Target, the regulatory protein ArsR from Bacteroidota: MRNTKVGINPEKLEAASELLRALAHPLRLQIIDFIDQSDAINVNKIYNTLKLEQSITSQHLRVLRTTDLVSTERDGKFIHYRVDYDKIDQTVKAIRNFLKK

Starting binder, a nanobody (VHH): QVQLQESGGGLVQAGGSLRLSCAASGTLSSFRAVGWYRQAPGKERELVAGIAGPGGTSYADSVKGRFTISRDNAKNTVYLQMNSLKPEDTAVYYCAVYRSLLSFLFDENAYWGQGTQVTVSS

Predicted complex (target, then binder):
Amino acid sequence: MRNTKVGINPEKLEAASELLRALAHPLRLQIIDFIDQSDAINVNKIYNTLKLEQSITSQHLRVLRTTDLVSTERDGKFIHYRVDYDKIDQTVKAIRNFLKK
Amino acid sequence: QVQLQESGGGLVQAGGSLRLSCAASGTLSSFRAVGWYRQAPGKERELVAGIAGPGGTSYADSVKGRFTISRDNAKNTVYLQMNSLKPEDTAVYYCAVYRSLLSFLFDENAYWGQGTQVTVSS
């Protein structure tokens, strides 16, 4: 949906579309829930516990990270993932306002 | 005995303040998210404020800047500080507790309080 004449900033429209696409995947939602319950976790724990292939898990985490639904922090030589709770709350508000009808 | 105890409602004049509390016990003491909802007569229930995890917060546009949601993990209690109250804020306020972020995202499997009446007189 590029260069539409709908009166919305094109960059905001693309960002909103990517966020909605990131949340419209059952496995990514399961990954978010697991990271929340684990309170910061590395990718090895995610794919081992959820019984996923490492490459698939990394792809989903990249989507979540680029949309700011999760963040990373370095703990020594390991990268830990944490849910971005402000982003989650903003997303819930937006989605529920859209779907309440 | 209920596992959710709401309190703090009442009658207040316009411009006043109230602080609602939602205390969780038992299996609900490990909640992951809370939504404060309100329902006025003849209207649909609406999400007023939400808090996820340790501190992510959001607000309906109609209350932003006037209401503040906060969490006290030691007491397993979530508060809604309601300032600059208006007659339009008159409603029954409900605490909805979610045990997972997925439940919060989809508004499913919430555990509801009995509700507390807030009445704002002009």

The site lay mostly on the target's helices, combining hydrophobic residues (Leu29, Ile32, Tyr85, Ile88, Val92) with polar and charged ones (Asp33, Asp36, Gln37, Asp86, Asp89, Arg96), alongside Val83 on a strand. All structures and binding effects described here were computed, not measured.

Every change was made in the nanobody, numbered sequentially along its chain. The starting design, which had no reliable modelled pose, was the first lead.

## Variant 1

Changing Gly53 to Ala in CDR2 was predicted to be harmful. Neither version docked convincingly, so contacts could not explain why.

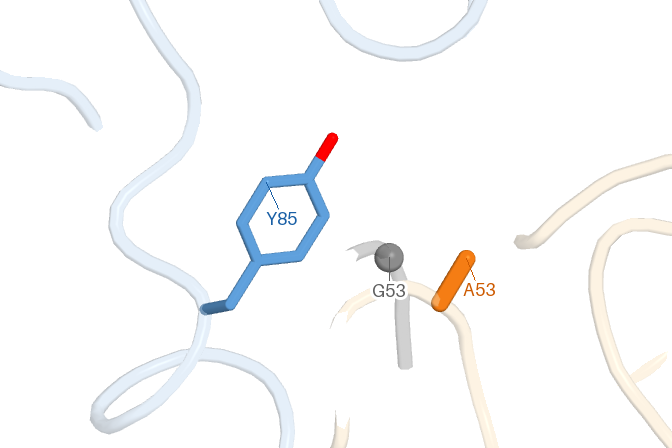
Gly53 to Ala near the target's Tyr85, with the old side chain gray, the new one orange and target residues blue. Each close-up shows one of several predicted models, with close polar atoms joined by dashes; the text counts only contacts that most of the models share.

## Variant 2

Ala52 to Asn in CDR2, with Tyr98 to Leu, Ser100 to Glu and Leu101 to Ile in CDR3, gave a poorer predicted binder. The pose remained uncertain, and no single change could be blamed.

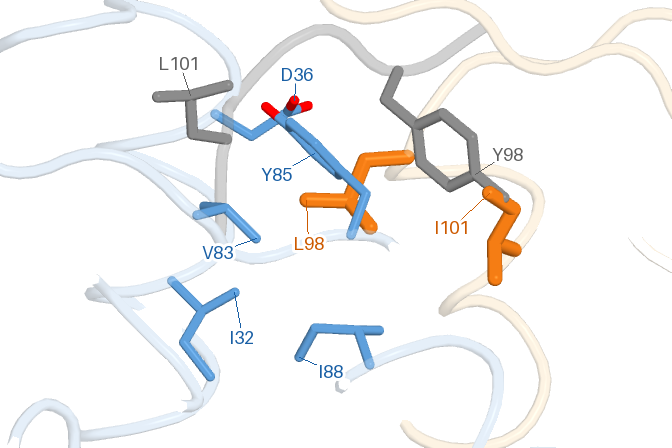
Leu101 to Ile and Tyr98 to Leu near the target's Ile32, Asp36 and Tyr85, with the old binder laid onto the new pose.

## Variant 3

Ala52 to Leu alone greatly improved predicted binding. A defined pose emerged, with Leu52 against the target's Ile88 and Asp89. The longer hydrophobic side chain probably reached surface that alanine could not. This became the current lead.

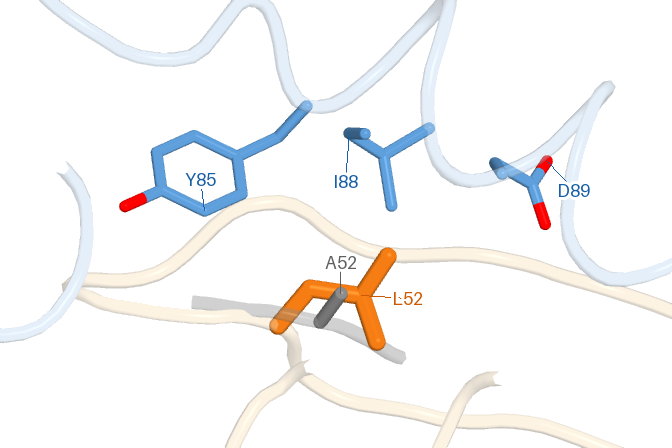
Ala52 to Leu beside the target's Tyr85, Ile88 and Asp89.

## Variant 4

Leu52 to Phe, Ser58 to Pro, Leu102 to Lys and Phe106 to Asn were together strongly disfavored by the calculation. No dependable pose remained. In the lead, Ser58 had hydrogen-bonded to the target's Asp89, which proline's side chain cannot do. Leu102 and Phe106 had both touched the target's Leu29, a hydrophobic neighbor likely ill-suited to their polar replacements.

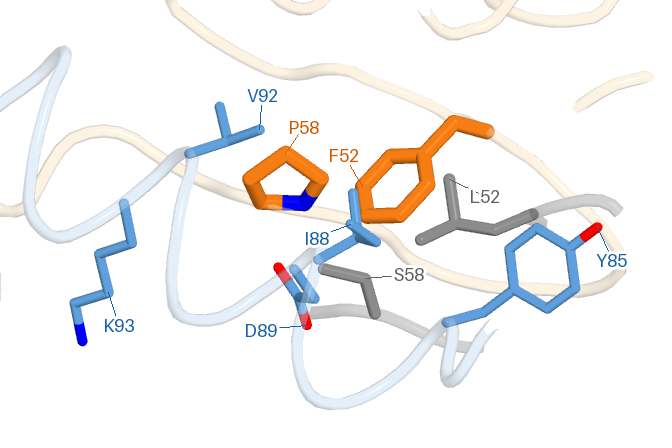
Leu52 to Phe and Ser58 to Pro near the target's Tyr85, Ile88 and Asp89.

## Variant 5

Phe104 to Tyr in CDR3 left predicted binding essentially unchanged. Both rings rested on the target's Val92 and Arg96, and the backbone hydrogen bond to Arg96 persisted. The hydroxyl apparently added little, and Phe104 was kept.

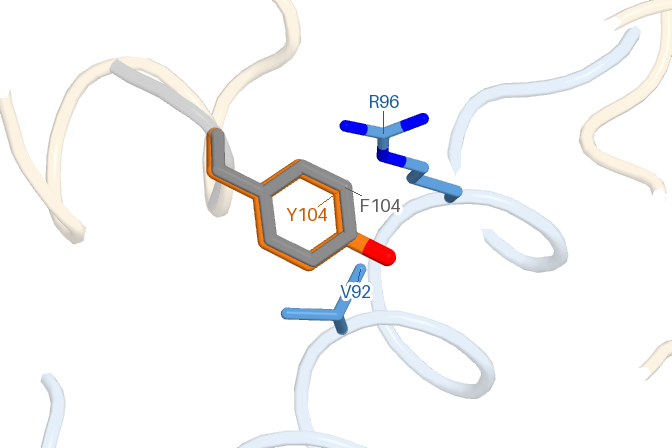
Phe104 to Tyr beside the target's Val92 and Arg96.

## Variant 6

With Gly53 to Ala, Gly56 to Lys, Ser100 to Leu and Asp107 to Gly, predicted binding was stronger. Ala53 and Lys56 lay against the target's Tyr85, and Leu100 settled on its Asp33, which serine had only grazed. Gly107 gave up most contact with the target's Arg96, while Leu102 and Leu105 gained contact with its Ile32 and Ile88, respectively.

Broader nonpolar packing may have outweighed the contacts lost. All four changes entered the current lead, including Ala53, which alone had been disfavored in the starting design.

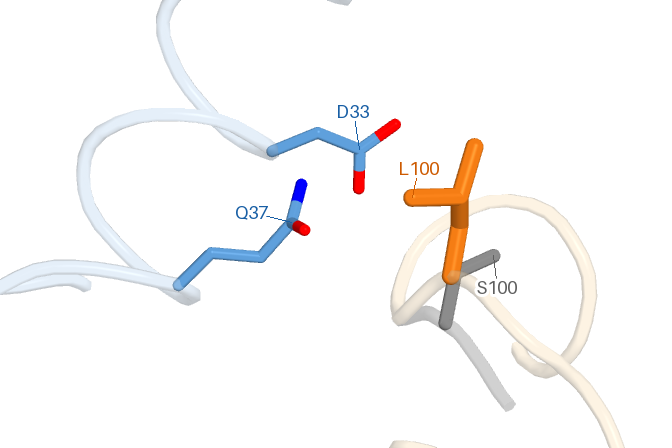
Ser100 to Leu beside the target's Asp33 and Gln37.

## Variant 7

Leu100 to Trp with Phe106 to Lys sharply reduced predicted binding. The bulky tryptophan lay on the target's Gln37 instead of Asp33, and lysine lost phenylalanine's contact with the target's Val92. The binder's Arg32 and Leu101 also lost packing. Either change could have been responsible.

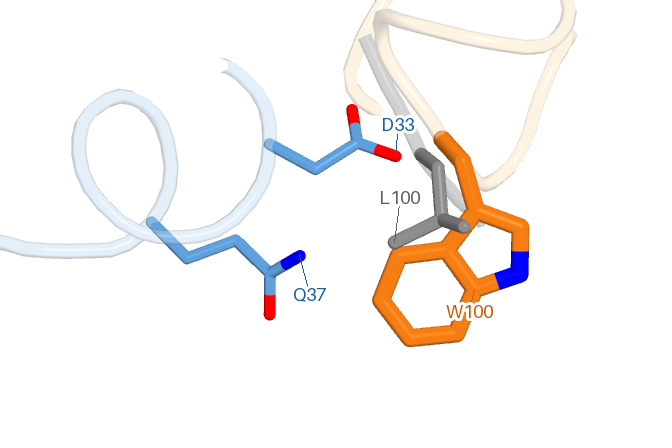
Leu100 to Trp beside the target's Asp33 and Gln37.

## Variant 8

The calculation favored Ser30 to Lys in CDR1 with Ala110 to Gly in CDR3. Neither position held a lasting target contact before or after, but Leu101 regained a backbone hydrogen bond to the target's Asp33, lost in variant 6. The effect may have been indirect, through loop shape. Both changes joined the current lead.

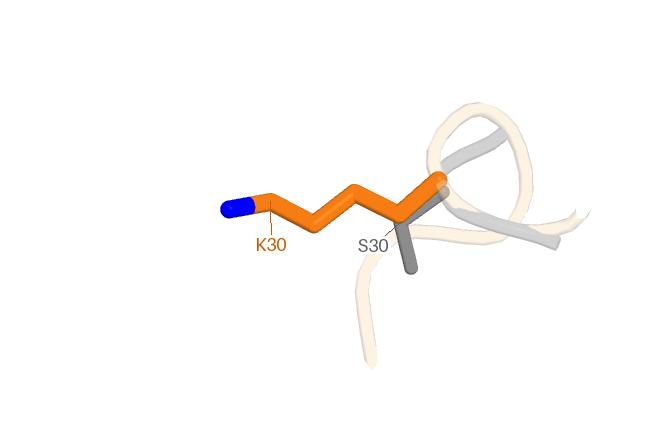
Ser30 to Lys, with no target residue near enough to draw.

## Variant 9

Arg32 to Leu in CDR1 plus Leu100 to Ile made a much poorer predicted binder, with no reliable pose. Arg32 had formed a salt bridge with the target's Asp36, which leucine cannot supply. Isoleucine, branching closer to the backbone, may also have fitted poorly where Leu100 had covered the target's Asp33 and Gln37.

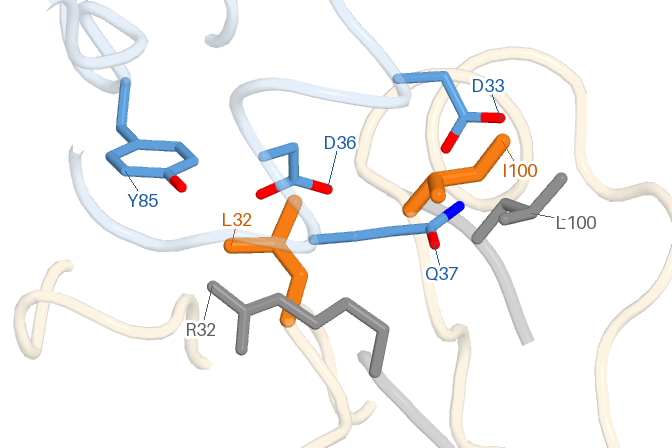
Leu100 to Ile and Arg32 to Leu near the target's Asp33, Asp36 and Gln37.

## Variant 10

Val34 to Ala in CDR1 and Arg99 to Glu in CDR3 were jointly predicted to be helpful. Neither old residue had engaged the target, and of the new pair only Glu99 brushed it, at Gln37. Elsewhere, Arg32 gained contact with that glutamine, Leu52 and Pro54 replaced Ala53 on the target's Tyr85, and Leu52 and Ser58 left its Asp89. These exchanges did not clearly explain the gain. This became the current lead.

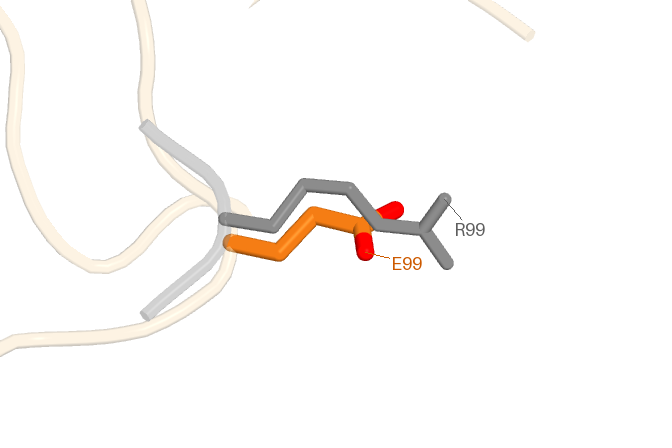
Arg99 to Glu, with no target residue near enough to draw.

## Variant 11

Predicted binding was far weaker after Leu28 to Ile, Leu52 to Thr, Glu99 to Arg and Leu100 to Gly. The pose became uncertain. Shortening Leu52 and Leu100 plausibly removed their packing on the target's Tyr85 and Asp33, though the four effects could not be separated.

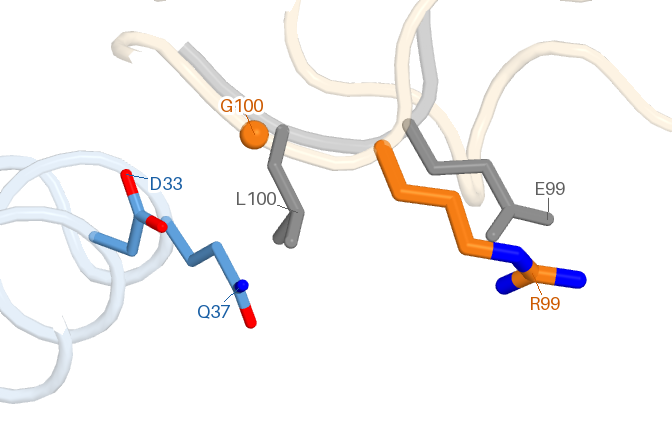
Leu100 to Gly and Glu99 to Arg near the target's Asp33 and Gln37.

## Variant 12

Leu52 to Phe paired with Phe106 to Leu was predicted to be very harmful. The old residues had rested on the target's Tyr85 and Val92, respectively, and the new pair gave no trustworthy pose. Both replacements were hydrophobic, suggesting that shape mattered at one or both positions.

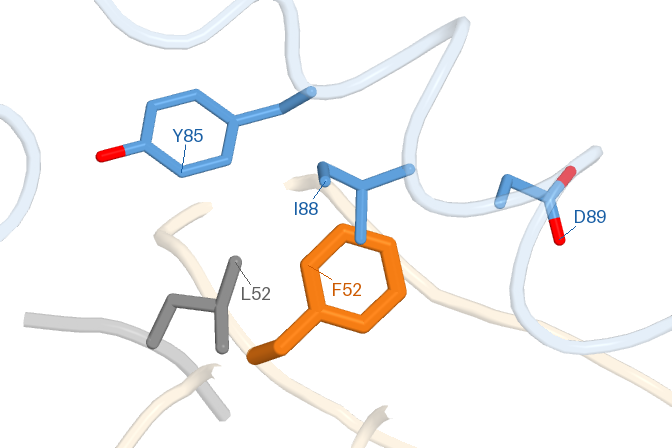
Leu52 to Phe beside the target's Tyr85, Ile88 and Asp89.

## Variant 13

Leu101 to Ala alone greatly reduced predicted binding. Leucine had spanned the target's Asp36 and Tyr85 while its backbone hydrogen-bonded to Asp33. Alanine kept only the Asp36 contact, and Leu105 came off the target's Val92. The larger side chain probably held the loop in place.

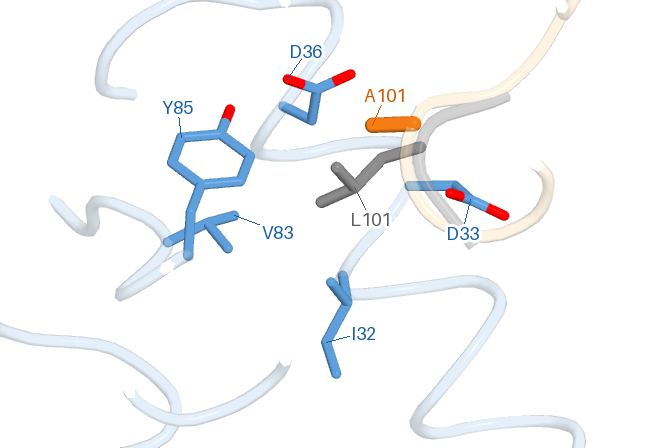
Leu101 to Ala among the target's Ile32, Asp33, Asp36, Val83 and Tyr85.

## Variant 14

Leu100 to Gly, by itself, was heavily disfavored by the calculation. Contact with the target's Asp33 nearly vanished and the binder shifted. Leu102 lost its packing on the target's Ile32 and Ile88 and its backbone bond to Asp33. New hydrogen bonds from Ser58 and Phe104 did not compensate, suggesting that Leu100 helped seat its neighbors.

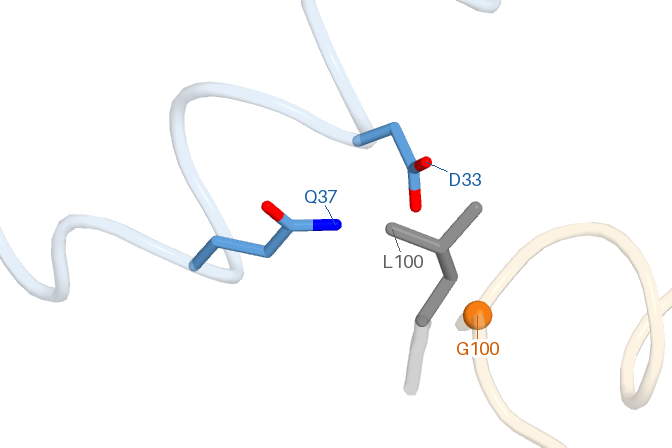
Leu100 to Gly beside the target's Asp33 and Gln37.

## Variant 15

Combining Pro54 to Thr, Lys56 to His, Leu101 to Lys and Leu105 to Trp left predicted binding much weaker. No clear pose survived. The first three positions had all touched the target's Tyr85, and Lys56 had also formed a salt bridge with its Asp86. Tryptophan may have been too large for Leu105's place against the target's Ile88, Asp89 and Val92.

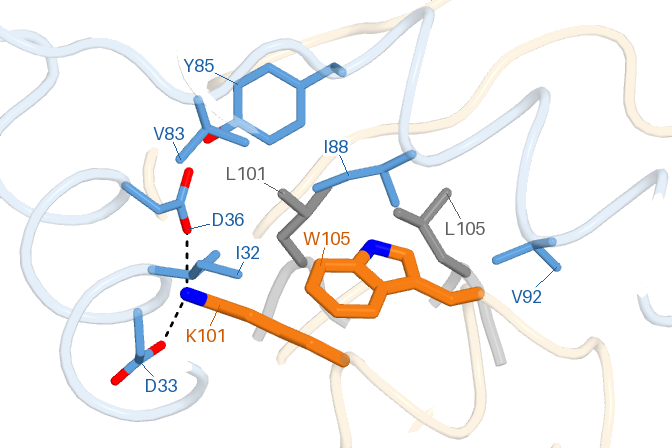
Leu105 to Trp and Leu101 to Lys near the target's Asp33, Tyr85, Ile88 and Val92.

## Variant 16

Leu100 to Ile with Phe104 to Leu produced a far poorer predicted binder. Ile100 still touched the target's Asp33, and residue 104 remained peripheral, near its Arg96. However, the pose moved, Leu101 and Leu102 lost their backbone bonds to Asp33, and Lys56 left the target's Tyr85. Even conservative changes apparently upset the loop's alignment.

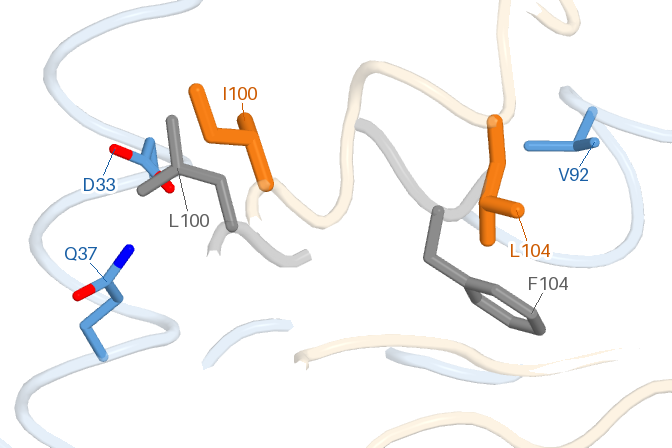
Leu100 to Ile and Phe104 to Leu near the target's Asp33, Gln37 and Val92.

## Variant 17

Ser58 to Asn alongside Leu100 to Gly lowered predicted binding steeply. Asn58 made a hydrogen bond to the target's Asp89 that the lead lacked, but Gly100 lost hold of its Asp33, and Leu52 and Pro54 left its Tyr85. As in variant 14, added hydrogen bonding did not make up for the missing leucine.

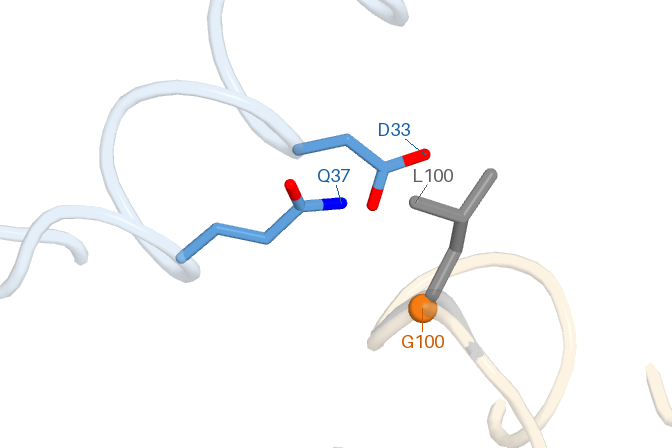
Leu100 to Gly near the target's Asp33 and Gln37.

## Variant 18

The calculation strongly disfavored Phe31 to Tyr in CDR1 with Leu101 to Pro. The binder no longer docked convincingly. Phe31 had made no lasting target contact, so proline was the likelier cause: it lacks both a backbone NH to offer the target's Asp33 and leucine's reach toward its Tyr85.

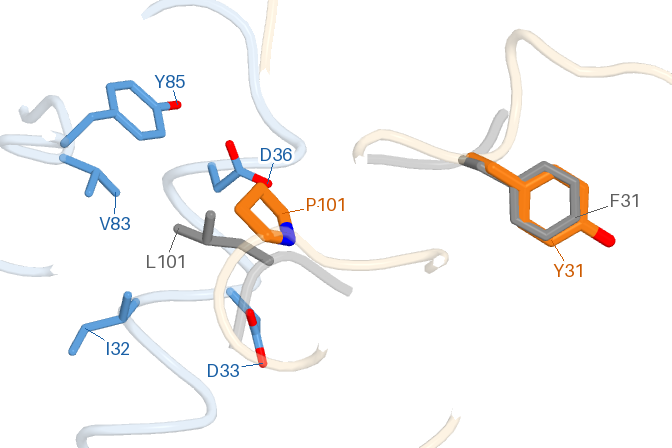
Leu101 to Pro and Phe31 to Tyr near the target's Asp33, Asp36 and Tyr85, with the variant laid onto the earlier design's pose.

## Variant 19

Pro54 to Asn and Leu100 to Ser were together predicted to be highly harmful. Residue 54 stayed on the target's Tyr85, Ser100 traded packing on its Asp33 for a hydrogen bond, and Leu105 lost contact with its Asp89. An exposed hydrogen bond competes with water and may have been a poor exchange, although losing proline's rigidity could also have mattered.

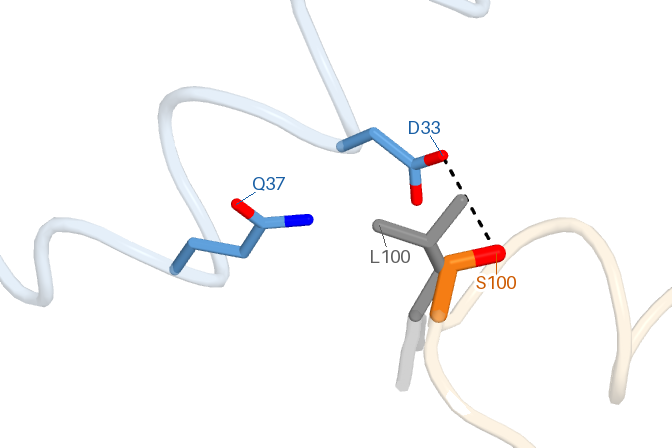
Leu100 to Ser beside the target's Asp33 and Gln37.

## What this target wants

Variant 10 was the best design, a far better predicted binder than the start, with a confidently modelled interface. It carried Lys30, Ala34, Leu52, Ala53, Lys56, Glu99, Leu100, Gly107 and Gly110.

Final sequence: QVQLQESGGGLVQAGGSLRLSCAASGTLSKFRAAGWYRQAPGKERELVAGILAPGKTSYADSVKGRFTISRDNAKNTVYLQMNSLKPEDTAVYYCAVYELLLSFLFGENGYWGQGTQVTVSS

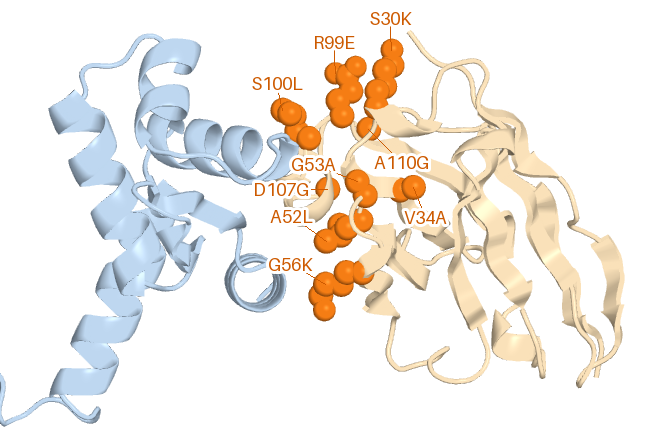
The final complex, with the target pale blue, the binder pale orange and side chains that differ from the start as orange spheres.

The predictions favor a leucine-rich CDR3. Leu100 covered the target's Asp33, Leu101 its Asp36 and Tyr85, and Leu102 its Leu29, Ile32 and Ile88. Leu105 and Phe106 met the target's Val92. Backbone hydrogen bonds tied Leu101 and Leu102 to its Asp33, and Leu105 to its Arg96.

Around this loop, the favored design placed nonpolar Leu52 and Pro54 on the target's Tyr85, and positively charged Arg32 and Lys56 against its Asp36 and Asp86, respectively. Single changes supported leucine at 52, 100 and 101 most directly, and showed that Phe or Tyr served about equally at 104 in an earlier lead.

The predictions argue against shrinking Leu100 or Leu101, or trading their packing for hydrogen bonds. With less certainty, because these changes came in groups, they also discourage removing the salt bridges, making the hydrophobic contacts polar, or replacing interface leucines with isoleucine, proline or bulky aromatics.